Laminin G domain protein from Strongyloidea: a minibinder mutation walkthrough

The target is a Laminin G domain protein from Strongyloidea (the sequence may be only one domain of it), and the binder is a 69-residue minibinder.

Target sequence: MHFSGLSYLEFKNEEHMNQITGDSLNMEINFKLSNSTGDDGLPKTQLLAFSGENGISGDFFRLLITQDREIQVMMNLGSGLVSLTHPSKLITSRWTRVEIVRKRRQVTLSVNDATPITTIAPGDSEQLNVYKGLFIGGMPPDSQHLDGFRGCIESIALGTVLLDHPKQATNAINIQDCDL

Starting binder, the first template: NRSEEEYEEEAREIEEQILANFGRQGYSVREALKIIMNMLGYEEEVKGMSEEEQKDFLLEIIKEDLERQ

In silico complex, binder last:
């Protein structure tokens, strides 16, 4: 699935939302960053996945690609922000596997075969309460301060559900085929 | 319904709590602000701002959150 930077998938079905809400999350995403074609544009933080409240103080899950080409997870379970940034640099035009595992307050971020990193969410909250859908690769333009993802996503494993085709999404915007 | 002064005071308390929580995780205020601004997509807007200017920018973001309810 090709994402142009103006693309996104939206998943609203209870089947999909049940895989991310509550006391655990297991997401694996296989993607390839677009090769940079212009040095006149500084890389911006790209949105890879988002669910929950906009802003900073509500429950949310954000998966980001930073300006330094690192994977970053940001969450709020209701008792404060959790941040994990994996030190591995992403390589453009190469496939990357990212895995996020949360069990209650413990969050683990893995990038390819590099050593995983782990942290504990602050406070007593142990559940992710997100009900407004899951966005992949971007959001609607009126809601977005981040750039959309530019590249290919082969698959998203979301708990027991495999997402590998735009027809599985509630909405698929500007999604094309990647290389055959 | 809250007055602007009540929102301002609440927003300052929230900002302090957020930065203190990052401090307990071992982040400096500068590091915390960078992480927050990157997450929200304000990297370019805060470029060149001092630490104090970035805290003021964060305060405005929190106030906007509170107004949305």
């Amino acid at each position: 699935m090709h994402f142009s930077g103006l693309s996104y998938l939206e998943f609203k079905n209870e089947e999909h939302m049940n895989q991310i809400t509550g006391d655990s999350l297991n997401m694996e995403i296989n993607f390839k960053l677009s090769n940079s074609t212009g040095d006149d544009g500084l890389p911006k933080t790209q949105l890879l996945a988002f669910s929950g409240e906009n802003g900073i103080s509500g429950d949310f899950f954000r998966l980001l690609i930073t300006q330094d080409r690192e994977i970053q997870v940001m969450m709020n379970l209701g008792s404060g922000l959790v941040s994990l940034t994996h030190p591995s640099k992403l390589i453009t035009s190469r496939w990357t596997r990212v895995e996020i595992v949360r069990k209650r307050r413990q969050v683990t971020l893995s990038v390819n075969d590099a050593t995983p990193i782990t942290t504990i969410a602050p406070g007593d909250s142990e559940q992710l309460n997100v009900y407004k859908g899951l966005f992949i690769g971007g959001m609607p333009p009126d809601s977005q301060h981040l750039d959309g993802f530019r590249g290919c996503i082969e698959s998203i494993a979301l708990g027991t559900v495999l997402l590998d085709h735009p027809k599985q999404a509630t909405n698929a915007i500007n999604i094309q085929d990647c290389d055959l | 319904n809250r007055s602007e002064e009540e929102y301002e005071e609440e927003a300052r308390e929230i900002e302090e709590q957020i930065l203190a929580n990052f401090g307990r995780q071992g982040y400096s205020v500068r590091e915390a602000l960078k992480i927050i601004m990157n997450m929200l997509g304000y990297e370019e807007e805060v470029k060149g701002m001092s630490e104090e200017e970035q805290k003021d920018f964060l305060l405005e973001i929190i106030k906007e959150d509170l107004e949305r309810q």

Every structure and every binding outcome below was computed; none was measured.

1. The first variant carried F22S and D65G. In the template, binder F22 on helix 1 packed against target L81, and binder D65 on helix 4 H-bonded to the backbone of target I56. Here the pair was predicted to lower binding by a wide margin, so the template stayed as it was. The model could not place this variant reliably, so there were no new contacts to read. A likely factor is that serine is too small and polar to replace phenylalanine against a leucine, but D65G changed too and the two were not separated.

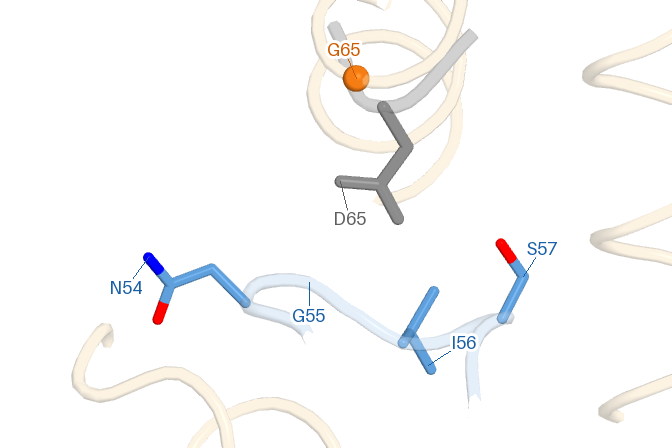
Close-up of D65G, the variant laid onto the earlier design's pose, with the old side chain gray, the new one orange and target residues N54, G55, I56 and S57 blue. Each close-up shows one of several predicted models, with close polar atoms joined by dashes; a bond that most other predictions lack is treated as absent in the text.

2. Next came F22Y with I62M. Binder F22 packed on target L81, while binder I62, on helix 4, sat only at the edge of target I56. In terms of binding the target, the pair presumably made the binder about on par with the template, which was kept. Y22 still packed on L81, and M62 now made proper contact with I56. The pose shifted: I18 reached S57 and Q25 packed on G80 and L81, but N21 lost its H-bond to the L81 backbone and its contact with P122, and I35 lost M74. The gains and losses probably cancelled out.

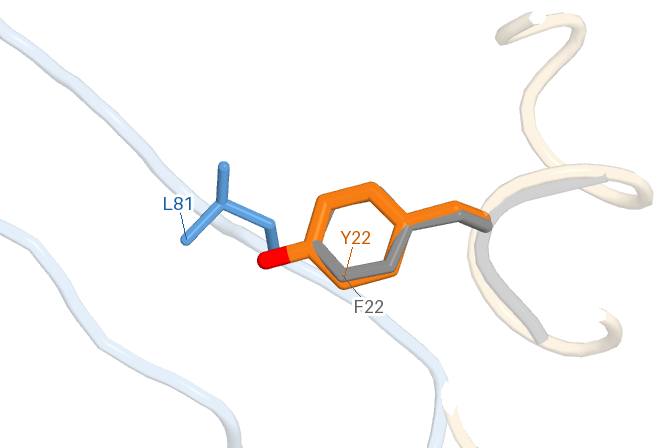
Close-up of F22Y, the old binder laid onto the new pose, with target residue L81.

3. This variant combined E44K and D65A. Binder E44, on helix 3, was only loosely near target K44, and D65 held its H-bond to the I56 backbone. Here is the computed call for the pair: binding was flat, and the template did not change. The new binder K44 formed a salt bridge with target D40 but also sat close to target K44, a like charge. A65 was left with only marginal contact to N54 and I56. Elsewhere, Q25 gained P122, L40 gained I56 and E45 gained an H-bond to H145, while N21 lost L81 and P122 and I35 lost M74. The new salt bridge may have helped offset the lost D65 H-bond.

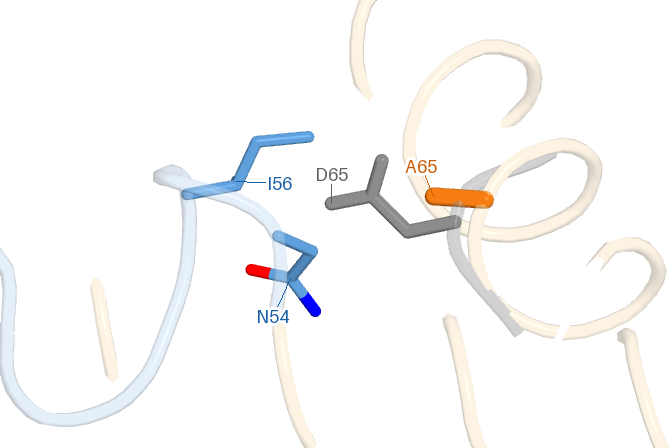
Close-up of D65A, the old binder laid onto the new pose, with target residues N54 and I56.

4. L40F was paired with D65E. Binder L40, on helix 2, packed on target G55, and D65 H-bonded to the I56 backbone. The complex formed by the target and this variant was predicted to be looser than with the template, which was retained. No trustworthy pose came out, so the new contacts are unknown. Both new side chains are larger than the old ones, and poor fit is a possible reason, though either mutation could be responsible.

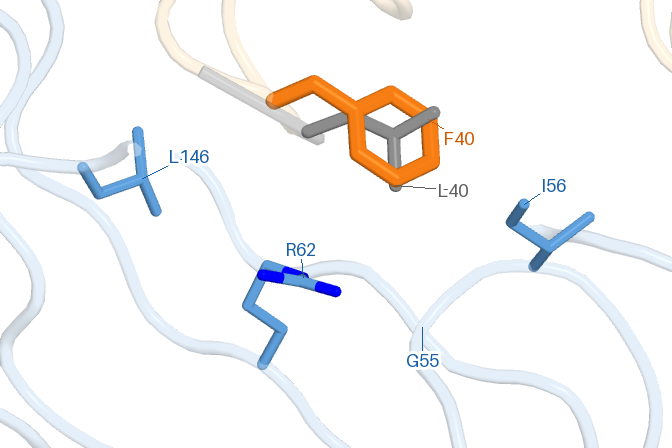
Close-up of L40F with target residues G55, I56, R62 and L146.

5. Here L40D and R68M were examined together. L40 packed on target G55; binder R68, on helix 4, had no lasting contact with the target. Predicted binding was strongly diminished by the pair, and the template stood. The variant's placement was too uncertain to interpret. Aspartate cannot supply leucine's nonpolar contact, which may have contributed, but R68M was changed at the same time.

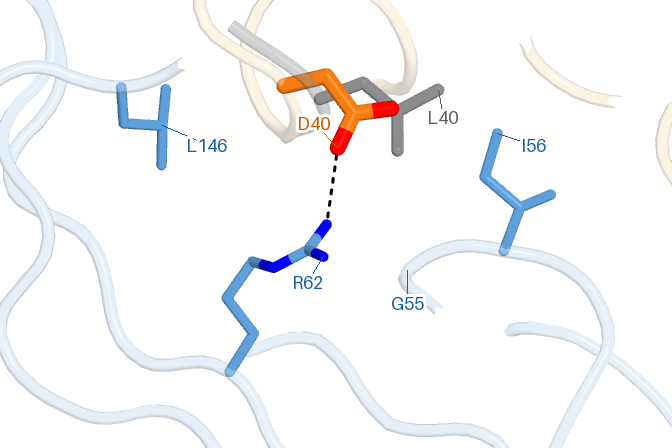
Close-up of L40D with target residues G55, I56, R62 and L146.

6. L40D appeared again, this time with N38H. Binder N38, on helix 2, lay at the margins of target T45, Q67 and L146, and L40 packed on G55. Here the pair was predicted to keep binding steady, so the template was unchanged. H38 H-bonded to target Q72, and D40 formed a salt bridge with target R62. In a shifted pose, Q25 packed on G80 and L81 and I35 on L81, while N21 lost L81 and P122 and I35 lost M74. The opposite charges of D40 and R62 probably helped make up for the lost leucine, so L40D was not ruinous in every context.

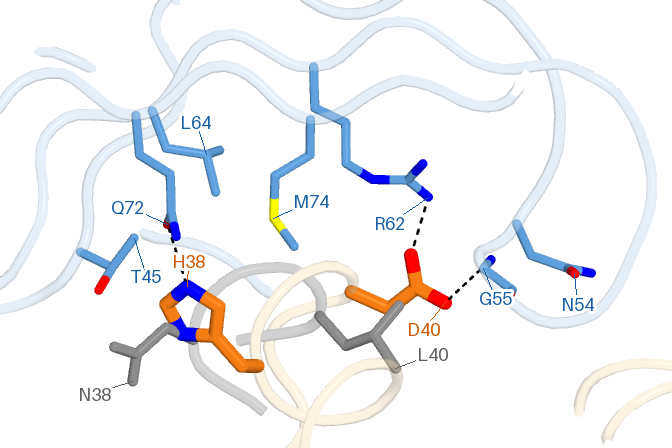
Close-up of L40D and N38H with target residues T45, N54, G55, R62, L64, Q72 and M74.

7. Q25Y and N38W were made together. Binder Q25, on helix 1, H-bonded to the backbone of target L81, and N38 again had only marginal contacts. In terms of binding the target, the pair presumably made the binder far inferior to the template, which stayed in place. The model settled on no dependable arrangement. Two bulky aromatics replaced two mid-sized amides, so crowding is a reasonable guess, with the blame unassigned.

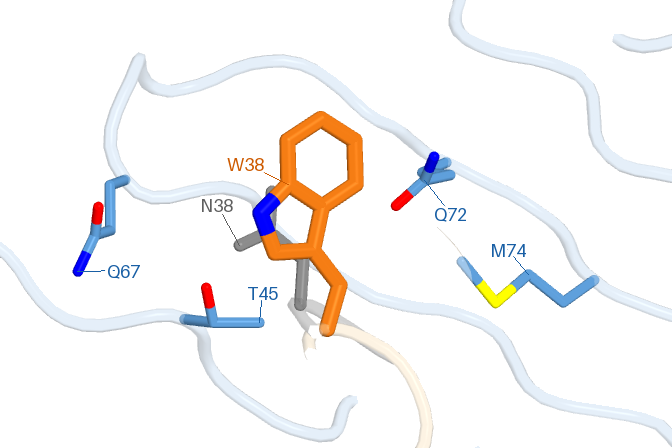
Close-up of N38W with target residues T45, Q67, Q72 and M74.

8. This variant had K34V and E44Y. Binder K34, on helix 2, was just within reach of target D68, and E44 was loosely near target K44. Here is the modelled call: binding was flat, with no change of template. Neither V34 nor Y44 made a lasting contact. L40 gained I56, and D65 packed on G55 and I56, but M39 lost L64, Y42 lost H145 and E43 lost Q67. Neither original residue was doing much at the interface, which fits the small effect.

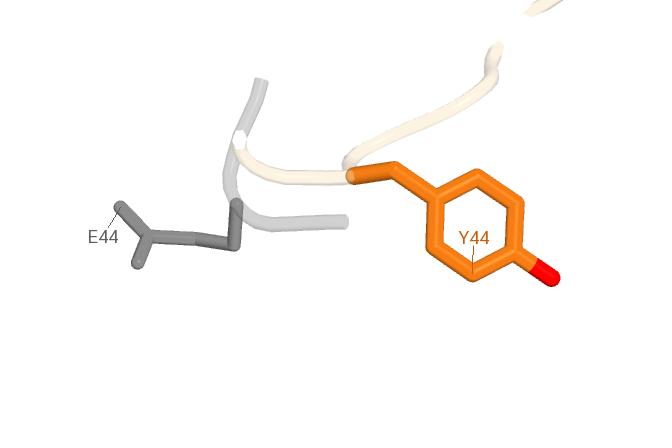
Close-up of E44Y, the old binder laid onto the new pose, with no target residue close enough to be drawn.

9. N38D came with M39E. N38 was peripheral, but binder M39, in the middle of helix 2, packed on target I56, F60, R62, L64, M74 and L81. The complex with this variant was predicted to be much looser than with the template, which was kept. No clear pose was available. A charged glutamate probably suits this largely nonpolar pocket badly, though N38D may have added to the loss.

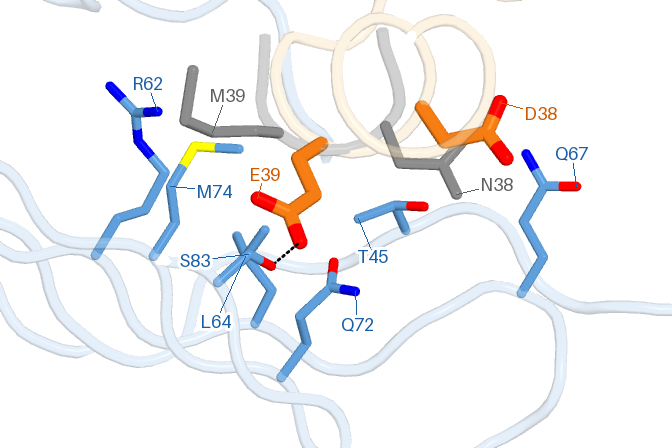
Close-up of M39E and N38D with target residues T45, R62, L64, Q67, Q72, M74 and S83.

10. M39I was tested alongside R68A. M39 had the same broad set of contacts, and R68 had no lasting one. Here the pair was examined and predicted binding was diminished by it, plainly but not drastically; the template remained. Again the placement was unreliable. Isoleucine is nonpolar but shorter than methionine, so it may fill the space less well. R68A cannot be ruled out.

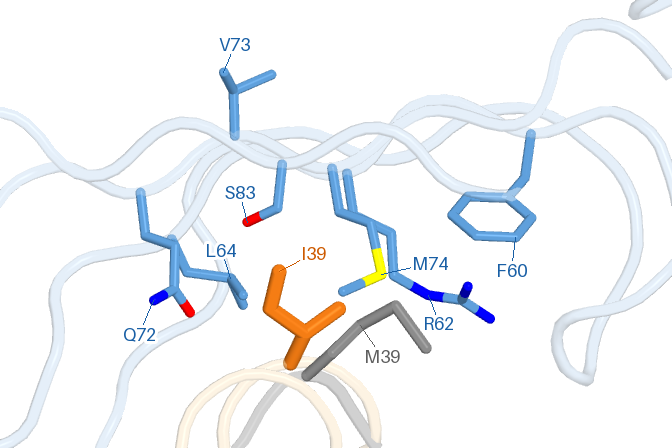
Close-up of M39I with target residues F60, R62, L64, Q72, V73, M74 and S83.

11. Q25F was joined with E43L. Q25 H-bonded to the L81 backbone; binder E43, on helix 3, H-bonded to both the side chain and backbone of target T45 and packed on Q67. Here the two mutations were predicted to lower binding severely, and the template held. The variant had no pose worth reading. Neither new side chain can form H-bonds, so losing those polar contacts is the likely problem, with the shares unknown.

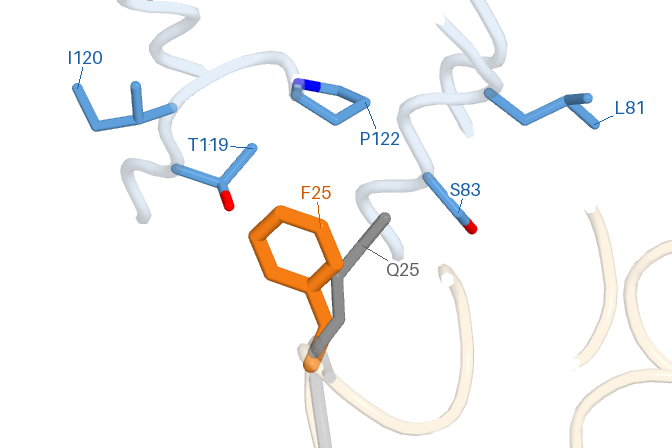
Close-up of Q25F, the variant laid onto the earlier design's pose, with target residues L81, S83, T119, I120 and P122.

12. The next pair was E15A and I35L. Binder E15, on helix 1, had no lasting target contact, and I35, on helix 2, packed on target M74. In terms of binding the target, the pair presumably made the binder superior to the template, so both mutations were carried forward. A15 still touched nothing, and L35 sat only loosely near Q72, M74 and S83. These contacts do not explain the gain, and the pair was not split.

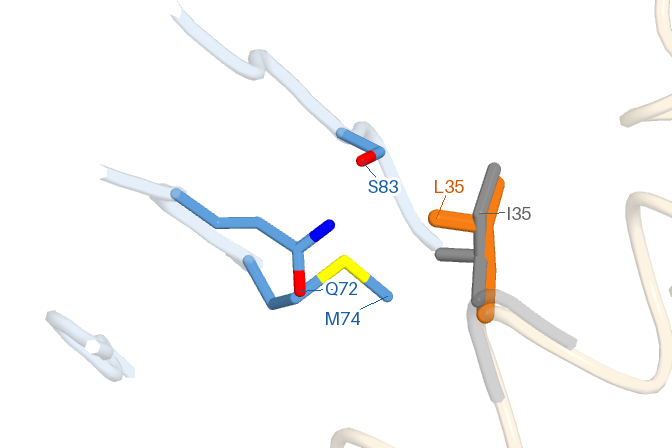
Close-up of I35L with target residues Q72, M74 and S83.

13. On the new template, E44M was combined with E45R. E44 lay near target P43, K44 and Q67 without firm contact, and E45, also on helix 3, had no lasting one. Here is the computed call: binding was sharply down, and the template with A15 and L35 was kept. No convincing pose was produced. Since E44K and E44Y had both come out flat in their pairs, the charge reversal at E45 is the stronger suspect, though that is unproven.

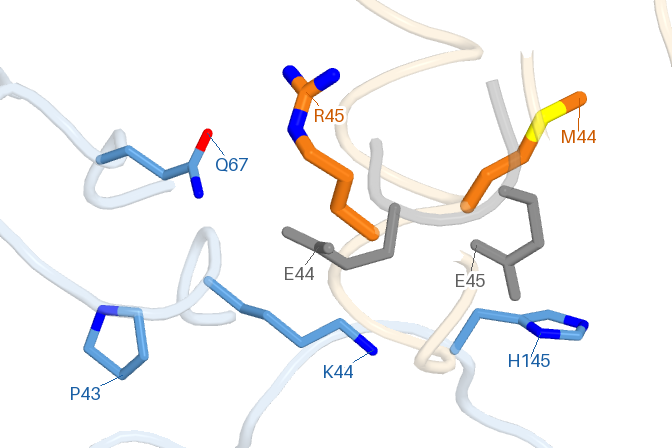
Close-up of E45R and E44M, the variant laid onto the earlier design's pose, with target residues P43, K44, Q67 and H145.

14. Q25M was paired with M39R. Q25 H-bonded to the L81 backbone, and M39 packed on target F60, R62, M74 and L81. The complex with this variant was predicted to be far looser than with the template, which did not change. The model gave no firm placement. Arginine would bring a positive charge close to target R62, a probable source of repulsion, but Q25M also removed an H-bonding side chain.

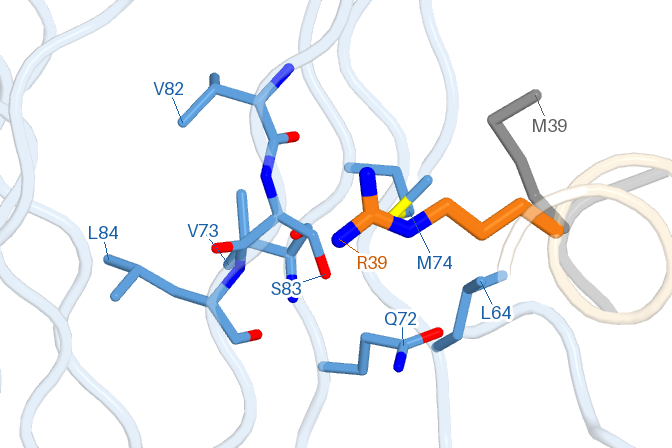
Close-up of M39R, the variant laid onto the earlier design's pose, with target residues L64, Q72, V73, M74, V82, S83 and L84.

15. N21S was made with F22L. Binder N21, on helix 1, H-bonded to the L81 backbone and packed on P122, while neighboring F22 packed on L81. Here the pair was examined and predicted binding was greatly enhanced by it, so both mutations were carried forward. S21 kept the H-bond and P122 and added G80; L22 still packed on L81. Q17 gained S79 and G80, and L35 now packed on M74, while M39 lost L81 and L40 lost G55. The smaller side chains may have let helix 1 sit closer, though the two were not tested apart.

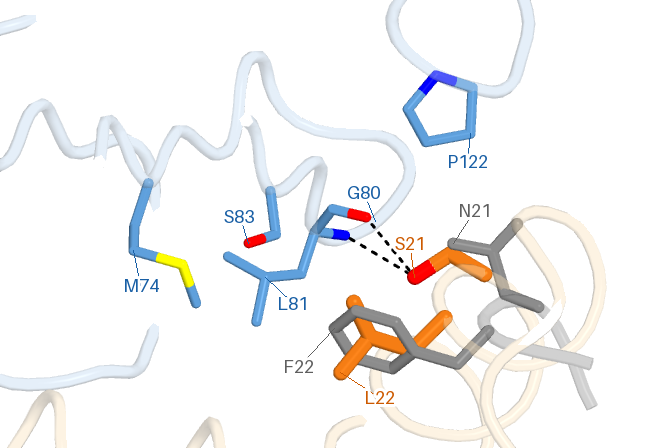
Close-up of N21S and F22L with target residues M74, G80, L81, S83 and P122.

That last variant was the overall best, predicted to bind far better than the starting design. It carries E15A, N21S, F22L and I35L.

Final binder: NRSEEEYEEEAREIAEQILASLGRQGYSVREALKLIMNMLGYEEEVKGMSEEEQKDFLLEIIKEDLERQ

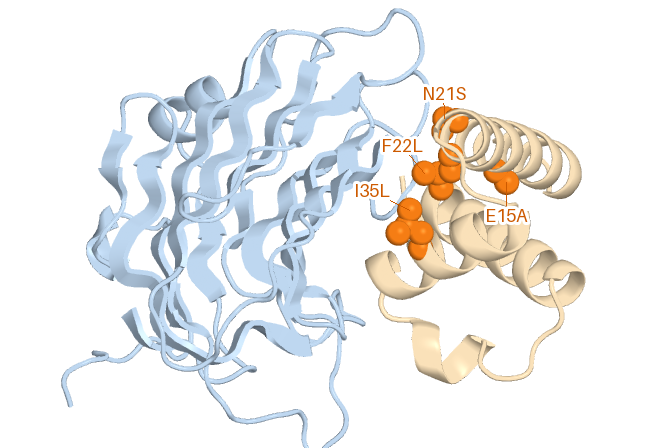
The whole final complex, with the target pale blue, the binder pale orange and the side chains that differ from the start shown as orange spheres.

What does this target want from a binder? The predictions favor a nonpolar center edged with polar contacts. At the center, M39 packs on F60, R62, L64 and M74. I, E and R there all came in losing pairs, so a long, flexible, uncharged side chain looks safest. Beside it, leucine at 35 suits M74 and S83.

On helix 1, position 22 needs a nonpolar or aromatic side chain against L81: leucine was in the best pair, tyrosine in a flat one and serine in a losing one. Position 21 favors something small that can still H-bond to the L81 backbone. Q25 H-bonds to the backbones of L81 and S83, and Y, F and M there all appeared in heavy losses, so keep it.

On helix 3, keep E43 for its H-bonds to T45 and Q67, and Y42 for H145, although Y42 was never mutated. Position 44 is more forgiving, but avoid E45R. On helix 4, D65 H-bonds around G55, I56 and S57. It is worth keeping, although D65A came out flat alongside E44K. L40 now packs on I56 and is a sensible default; aspartate there was flat only alongside N38H. Most of these mutations were tested in pairs, so single-mutation variants would be the best way to settle who did what.